The target was a DUF4262 domain-containing protein from Saccharopolyspora. Its binding site combined an exposed strand, whose backbone could pair with another, and a neighboring surface of helices and loops bearing both nonpolar and acidic side chains.

Target sequence: MVNTAEQHGAAVMHVAGDDNGPAYAFSVGAWRRFGKPEVVVIGLPQDVAHSVVNTYVQRSGQGERFQPGTLYGGFLQGCPVTFEKVALQHYPEYLGSAFLVYNGPDFPAVQLIASSPDEAKFPWDPDAPGGFREYQPVLTDSGTPESWTPGVDGP

Starting minibinder, 76 residues: FHISIPIRVEGTRLIALVIVYDDETGDPVLEKEVVRPFSVPKSQRRRAIGVIGGEILQEALRDGAVELAAYRRRRQ

Structure prediction before any mutation:
Amino acid sequence: MVNTAEQHGAAVMHVAGDDNGPAYAFSVGAWRRFGKPEVVVIGLPQDVAHSVVNTYVQRSGQGERFQPGTLYGGFLQGCPVTFEKVALQHYPEYLGSAFLVYNGPDFPAVQLIASSPDEAKFPWDPDAPGGFREYQPVLTDSGTPESWTPGVDGP
Amino acid sequence: FHISIPIRVEGTRLIALVIVYDDETGDPVLEKEVVRPFSVPKSQRRRAIGVIGGEILQEALRDGAVELAAYRRRRQ
């Protein structure tokens, strides 16, 4: 693997939430630098999102691969996370700066999806806390996990 | 180096804080506020933020390399 001094690091873009939608943050550069998907997180406070995205970029830069539907720790204290592939229809809205930098959609992206702190529920769980699905939309074509079957081979 | 760019919209302005970090020290080596006019329909806000944010990031990538080199020269 070539680690050159001329490679740029990943950037973290943060977009504040407003009346029209939740805050979100995403990486730009994980793909170019490490051959790993860019990551997006939605509905986290800025300082938390910054830490989570940076942790993802660092672990990806060390060679770690993150499987959709597998639970991972080390991103949020006490809250396991999982990953799901981001559908191309969402790229201009949630990864627009990456779309611009890469001159199109030819890069992979994953969403890091956080479980709830109290009960480790994900947005698609039938008894997830009210509003959780609105604060953390799942960026698939369907709005639900598509890389695994919830409750069968993943959360 | 790595870059952090928090963006918010206030009225007719997009406000970004560009922070460039030295990966070796964790120190910020550049911190600047960038303001752009922003007046788009609500249905286009996320896409427009993406475009403007990307332009700011591309400038920050160029400027960050220069500022990091200057920062490291001052430490030698």
């Amino acid at each position: 693997m070539v680690n050159t001094a001329e490679q740029h690091g990943a950037a973290v873009m943060h977009v504040a939430g407003d009346d029209n939608g939740p805050a979100y943050a995403f990486s730009v550069g994980a793909w170019r630098r490490f051959g790993k998907p860019e990551v997006v997180v939605i509905g986290l406070p800025q300082d938390v999102a910054h830490s989570v995205v940076n942790t993802y970029v660092q672990r990806s830069g060390q060679g770690e691969r993150f499987q959709p539907g597998t639970l991972y720790g080390g991103f949020l204290q006490g809250c396991p996370v999982t990953f799901e592939k981001v559908a191309l229809q969402h790229y201009p809205e949630y990864l627009g700066s990456a779309f611009l930098v890469y001159n199109g959609p030819d890069f992979p992206a994953v969403q890091l999806i956080a479980s709830s702190p109290d009960e480790a529920k994900f947005p698609w769980d039938p008894d997830a806390p009210g509003g959780f699905r609105e604060y953390q939309p799942v960026l698939t074509d369907s709005g639900t996990p598509e890389s695994w079957t919830p409750g069968v081979d993943g959360p | 180096f790595h870059i952090s760019i928090p963006i918010r919209v206030e009225g007719t302005r997009l406000i970004a804080l560009v922070i460039v970090y030295d990966d070796e020290t964790g120190d910020p080596v550049l911190e600047k506020e960038v303001v752009r006019p922003f007046s788009v329909p609500k249905s286009q806000r996320r896409r427009a933020i993406g475009v403007i944010g990307g332009e700011i990031l591309q400038e920050a990538l160029r400027d960050g390399a220069v500022e990091l080199a200057a920062y490291r020269r001052r430490r030698q």

The binder laid its first strand along target residues V12 to A16 and its first helix across a surface that included target D18, E93 and S97. Each variant was made from, and compared with, the working design, the best one up to that point. Nothing was measured in a laboratory: the structures were predicted, and each effect was judged from a model's assessment of the interface.

## Variant 1: I7V and L57Q

With I7V in the binder's strand and L57Q in its helix, predicted affinity fell sharply. V7 kept the backbone hydrogen bonds to target H14 and A16. L57 had rested against target A11, M13 and V28, whereas glutamine lost M13, and some bonding between the helix backbone and target S97 disappeared. A polar amide probably suited this nonpolar patch poorly, although the edits were not separated.

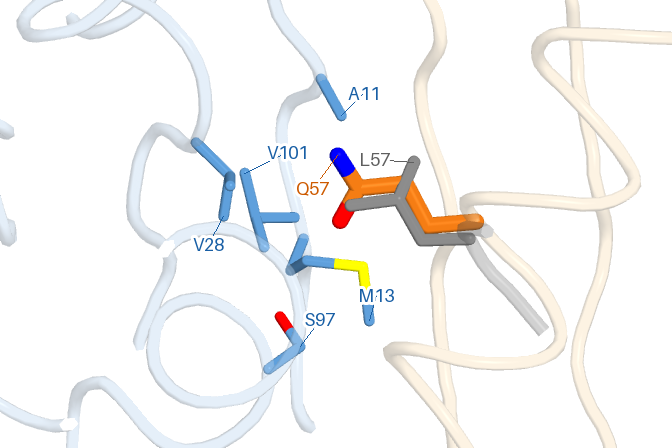
L57Q near target A11, M13 and V28, with the old side chain in gray, the new one in orange and target residues in blue. In every panel, a dashed line is a polar contact in that particular model; the text follows the consensus of the predictions, so the two can differ.

## Variant 2: G50A

The helix edit G50A left predicted affinity about the same and was not kept. Alanine touched target G96 and retained a backbone hydrogen bond to target S97, suggesting room for a methyl group but little benefit from it.

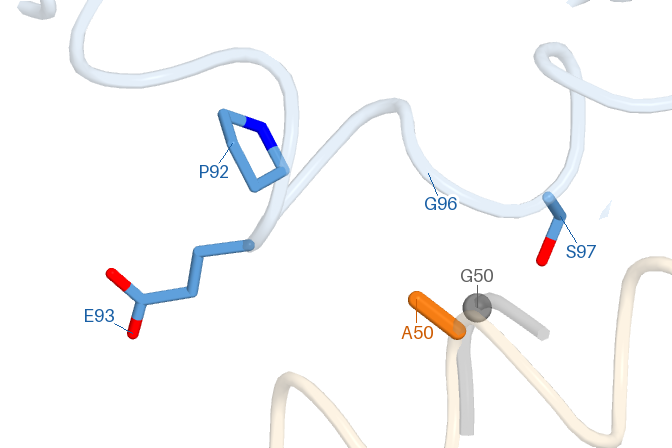
G50A beside target G96 and S97.

## Variant 3: S4D and I7L

The strand edits S4D and I7L were computed to be favorable, and both entered the working design. S4 had hydrogen-bonded to target H14; aspartate instead bonded to and lay against target H50. L7 preserved the backbone pairing, while binder P6 loosened from target H14 and Q46. A carboxylate is a good partner for histidine, which may explain the gain, but neither edit was tested alone.

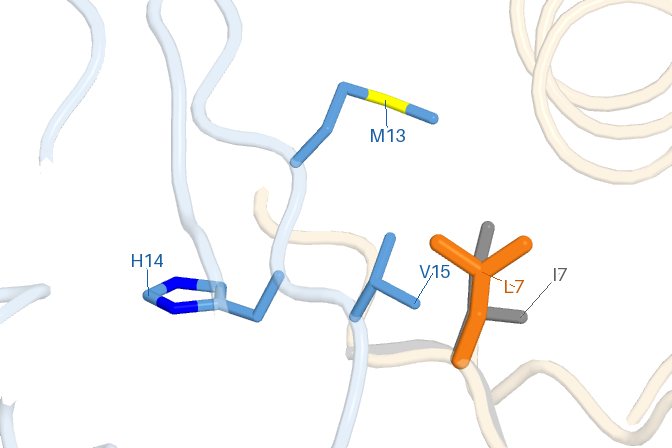
I7L beside target M13, H14 and V15.

## Variant 4: I3W

Placing I3W in the strand made the design less likely to bind, by the model. Like isoleucine, tryptophan touched target A11 and paired with the backbone of target V12. Elsewhere, binder R45 lost target N20 while other contacts formed, so the contacts offered no clear explanation.

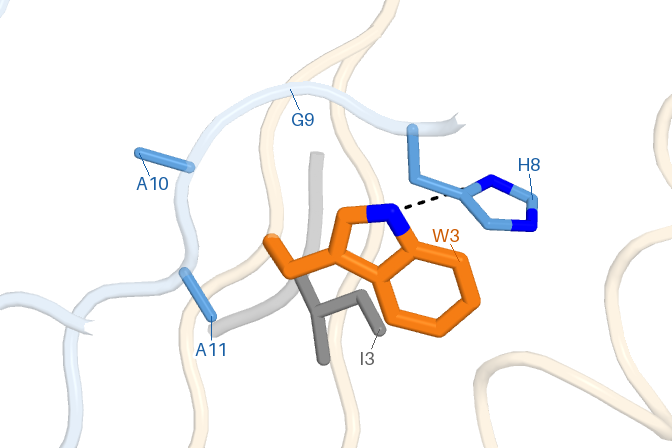
I3W near target H8, G9, A10 and A11.

## Variant 5: R45K and R46E

Together, the helix edits R45K and R46E were predicted to diminish binding greatly. K45 kept the salt bridge to target D18 but lost target N20. R46 had lain against target Y24, E93 and Y94; glutamate lost both tyrosines and brought a negative charge close to E93. Repulsion and lost packing were plausible causes, though R45K may have contributed.

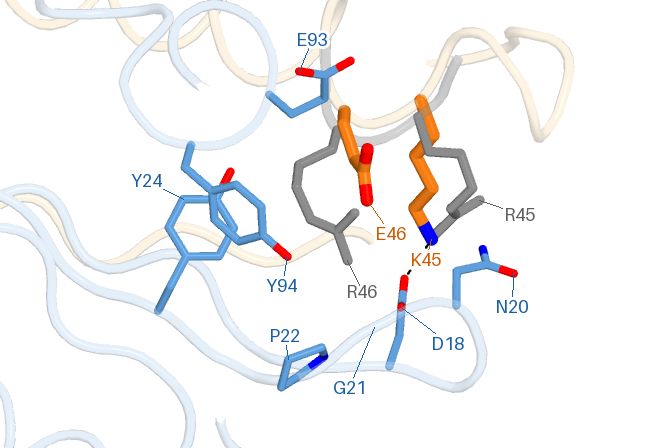
R45K and R46E among target D18, N20, Y24, E93 and Y94.

## Variant 6: Q58L

The predicted effect of Q58L, in the helix, was neutral, and glutamine stayed. Either side chain touched target L100, and the more hydrophobic one found no additional partner.

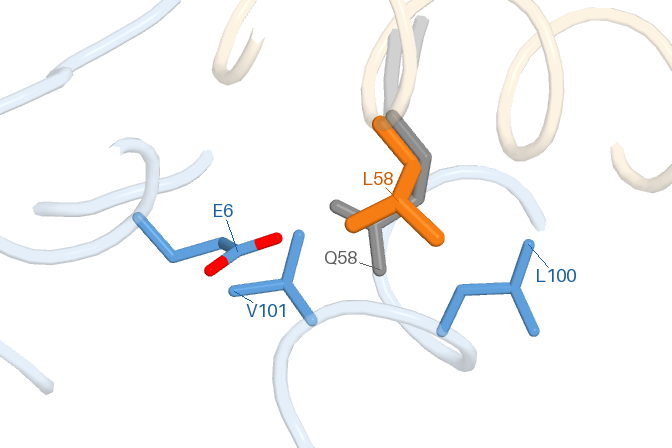
Q58L near target L100 and V101.

## Variant 7: I3F and R45G

Combining I3F in the strand with R45G in the helix was computed to be highly unfavorable. F3 kept the contacts with target A11 and V12, but glycine gave up the salt bridge to target D18 and the contact with N20. Binder R46 also shifted from target Y94 toward G21 and P22. The missing charge pair and glycine's tendency to loosen helices could both have mattered, as could the ring at position 3.

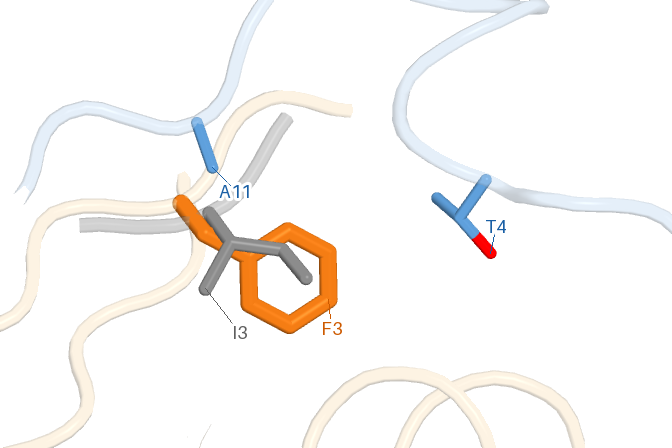
I3F near target T4 and A11.

## Variant 8: F1M and L7I

Predicted affinity rose with F1M, at the binder's N-terminus, and L7I, which restored the strand's original residue. Both were carried forward. F1 had contacted target H8 and G9, whereas methionine lay against target E6. I7 added a contact with target V15 to its backbone bonds. Either change in packing could have produced the gain.

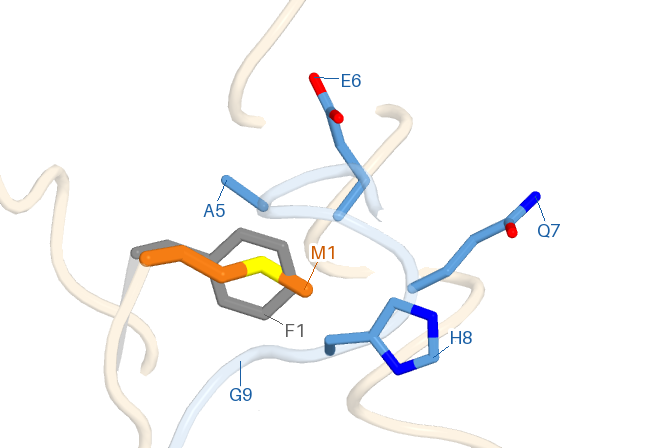
F1M near target E6, H8 and G9.

## Variant 9: I7L and I49Y

The pair I7L and I49Y, in strand and helix respectively, left the design far less likely to bind, by the model. Both isoleucines had touched target V15, but the variant could not be placed reliably, so its contacts were unknown. Since L7 had been accommodated earlier, crowding by the larger, more polar tyrosine was the likelier cause, though unproven.

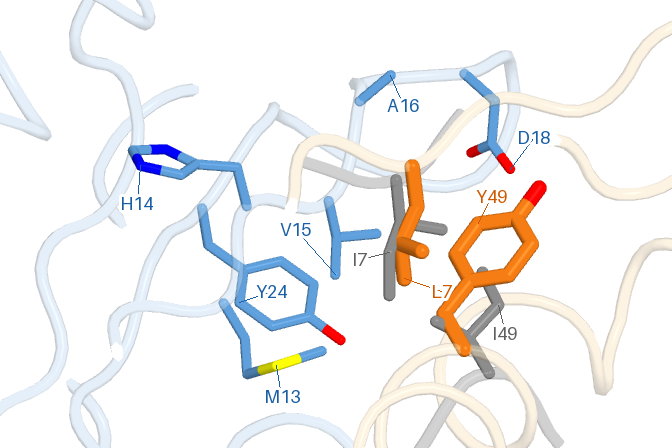
I7L and I49Y with target M13, V15, D18 and Y24.

## Variant 10: I5W

The strand edit I5W had a strongly negative predicted effect. Isoleucine had packed against target M13; tryptophan kept this contact and the backbone bonds while also reaching target A11, V12, V28 and S97. However, binder L57 lost target A11 and M13, and binder I7 lost target V15. The large ring appeared to gain its contacts by displacing neighbors that fitted better.

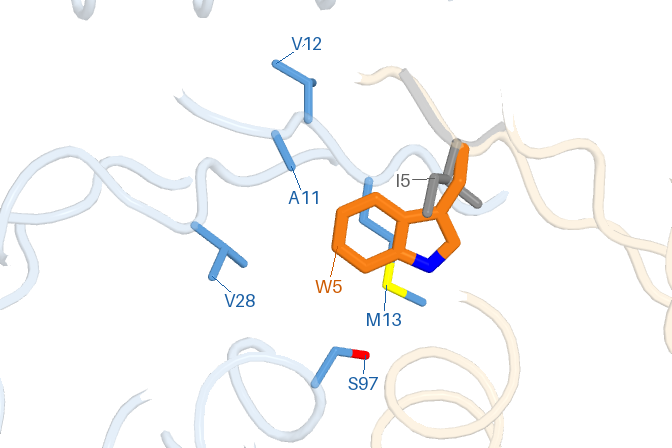
I5W among target A11, V12, M13, V28 and S97.

## Variant 11: M1R and L57A

Predicted affinity fell steeply when M1R at the terminus accompanied L57A in the helix. Arginine lost target E6 and sat near the like-charged target R33. Alanine only grazed target A11 and M13, where leucine had engaged both, along with V28 and V101. Charge repulsion and an underfilled nonpolar patch were each credible causes.

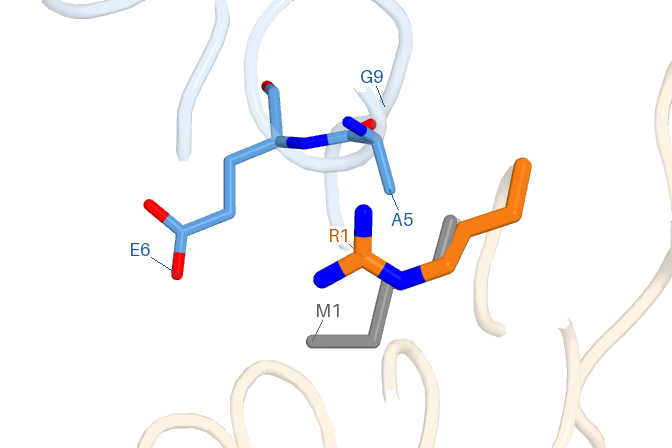
M1R near target A5, E6 and G9.

## Variant 12: R46K

R46K, in the helix, made little difference to predicted binding and was not adopted. Lysine lost the salt bridge to target E93 but still lay against target Y24, E93 and Y94. A long, positive side chain seemed sufficient without that particular bond.

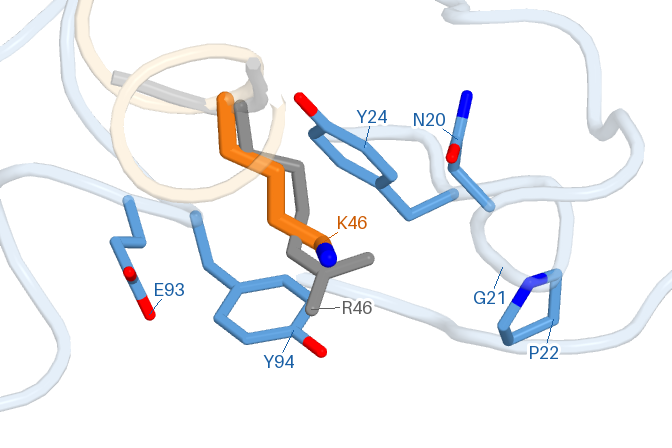
R46K beside target Y24, E93 and Y94.

## Variant 13: R47V

At the next helix position, R47V was computed to be neutral, and arginine remained. Valine preserved the contacts with target P92 and E93, suggesting that they required neither length nor charge.

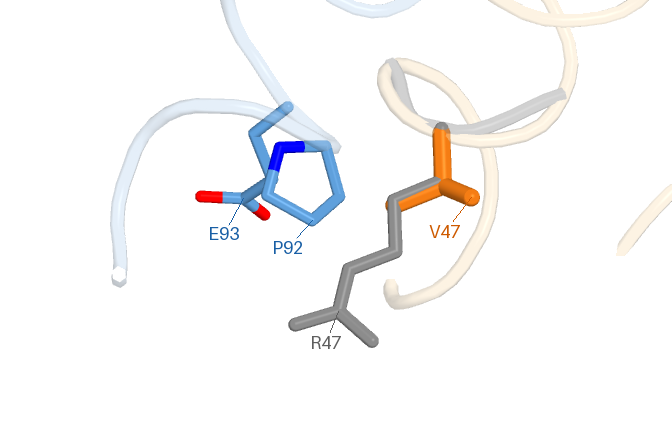
R47V beside target P92 and E93.

## Variant 14: R8S

Predicted affinity held steady with the strand edit R8S, which was not retained. Both residues merely brushed target A16, so there was probably little interaction to lose.

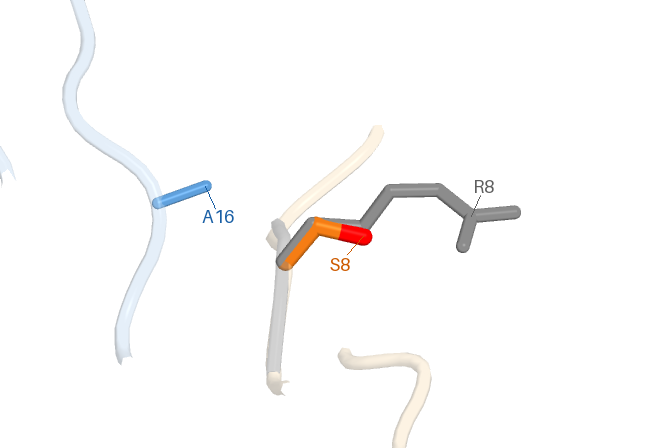
R8S near target A16.

## Variant 15: I7F

With I7F in the strand, the design was about as likely to bind, by the model, and isoleucine stayed. Phenylalanine kept the backbone bonds and the contact with target V15 and added target M13, while binder L57 lost target A11 and V101. These changes may have offset each other.

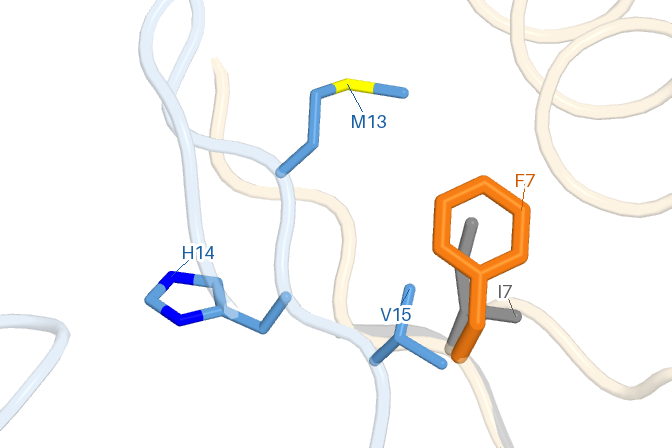
I7F beside target M13, H14 and V15.

## Variant 16: P6Y

The strand edit P6Y was predicted to boost binding and joined the working design. Proline had scarcely reached target H14 and Q46, whereas tyrosine packed against both. Binder M1, H2 and L61 also gained contacts with target A5, V12 and G9, respectively, though some packing was lost elsewhere. The ring probably covered this polar surface better, and removing proline may have favored a regular strand.

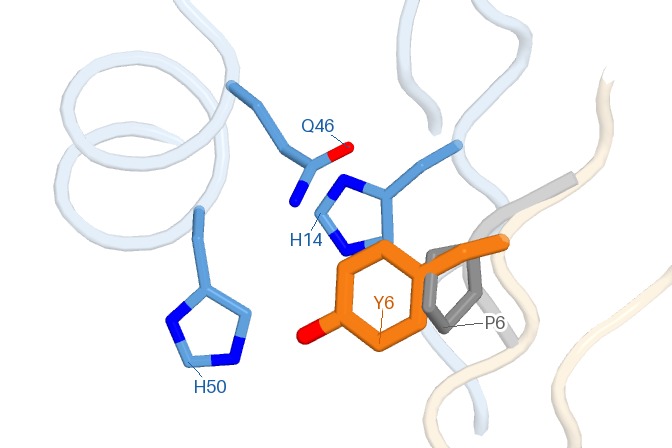
P6Y near target H14, Q46 and H50.

## Variant 17: M1Y and R46V

For M1Y at the terminus with R46V in the helix, the predicted effect was strongly negative. Tyrosine exchanged contact with target A5 and a backbone bond to A10 for contact with target G9. Valine still touched target E93 but lost the salt bridge and target Y24 and Y94. It was probably too short for this site, although the terminal edit could have shared the cost.

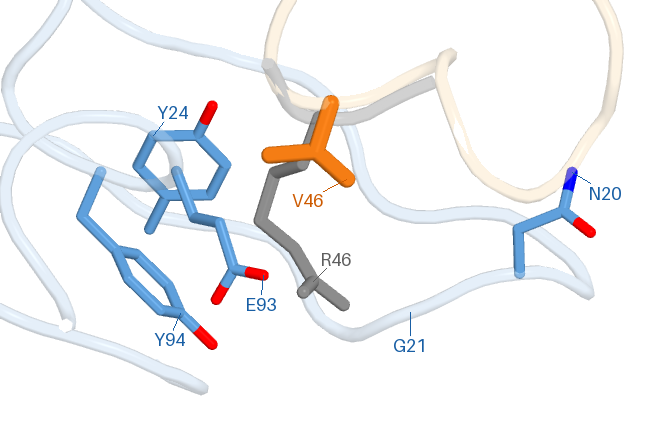
R46V near target Y24, E93 and Y94.

## Variant 18: R46F and L57M

The helix edits R46F and L57M were computed to be unfavorable. F46 still met target Y24, E93 and Y94 but could form no salt bridge, and M57 kept leucine's partners. Binder M1, H2 and K42 lost their packing against the target. The missing positive charge or methionine's greater flexibility might have been responsible.

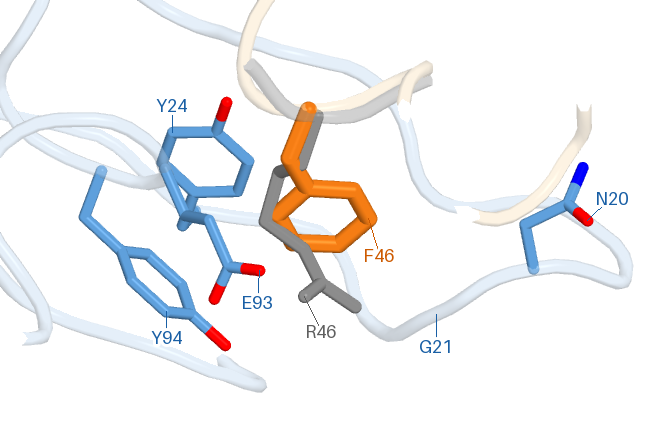
R46F beside target Y24, E93 and Y94.

## What the predictions favored

The best design was variant 16, which differed from the start by F1M, S4D and P6Y. It had a confidently modelled interface and was far more likely to bind than the starting design, by the model.

Final sequence: MHIDIYIRVEGTRLIALVIVYDDETGDPVLEKEVVRPFSVPKSQRRRAIGVIGGEILQEALRDGAVELAAYRRRRQ

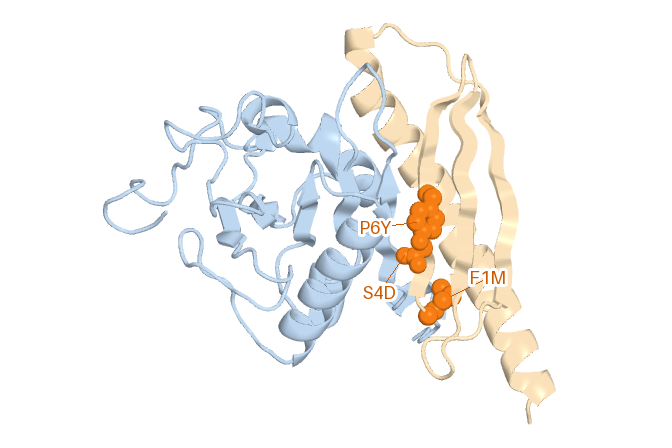
The final complex, with the target in pale blue, the binder in pale orange and the side chains from F1M, S4D and P6Y as orange spheres.

The predictions favored a binder strand paired with the backbone of target A10 to A16. Isoleucine suited binder positions 3 and 5, where tryptophan was unfavorable, especially at 5, while position 7 accepted isoleucine or phenylalanine about equally. Tyrosine at 6, against target H14 and Q46, was the only gain traced to a single edit. Aspartate at 4, facing target H50, and methionine at 1 each came in a favorable pair.

Along the binder's helix, the model favored leucine at 57 against target A11, M13 and V28, isoleucine at 49 against target V15, arginine at 45 beside target D18, and arginine or lysine at 46 among target Y24, E93 and Y94. It disfavored variants with a small or polar residue at 57, tyrosine at 49, glycine at 45, or no positive charge at 46, although all these warnings came from paired edits. Binder positions 8, 47, 50 and 58 tolerated the one substitution tried at each. Overall, predicted binding was best with the strand pairing intact, medium-sized nonpolar side chains around target M13, and long, positive ones beside target D18 and E93.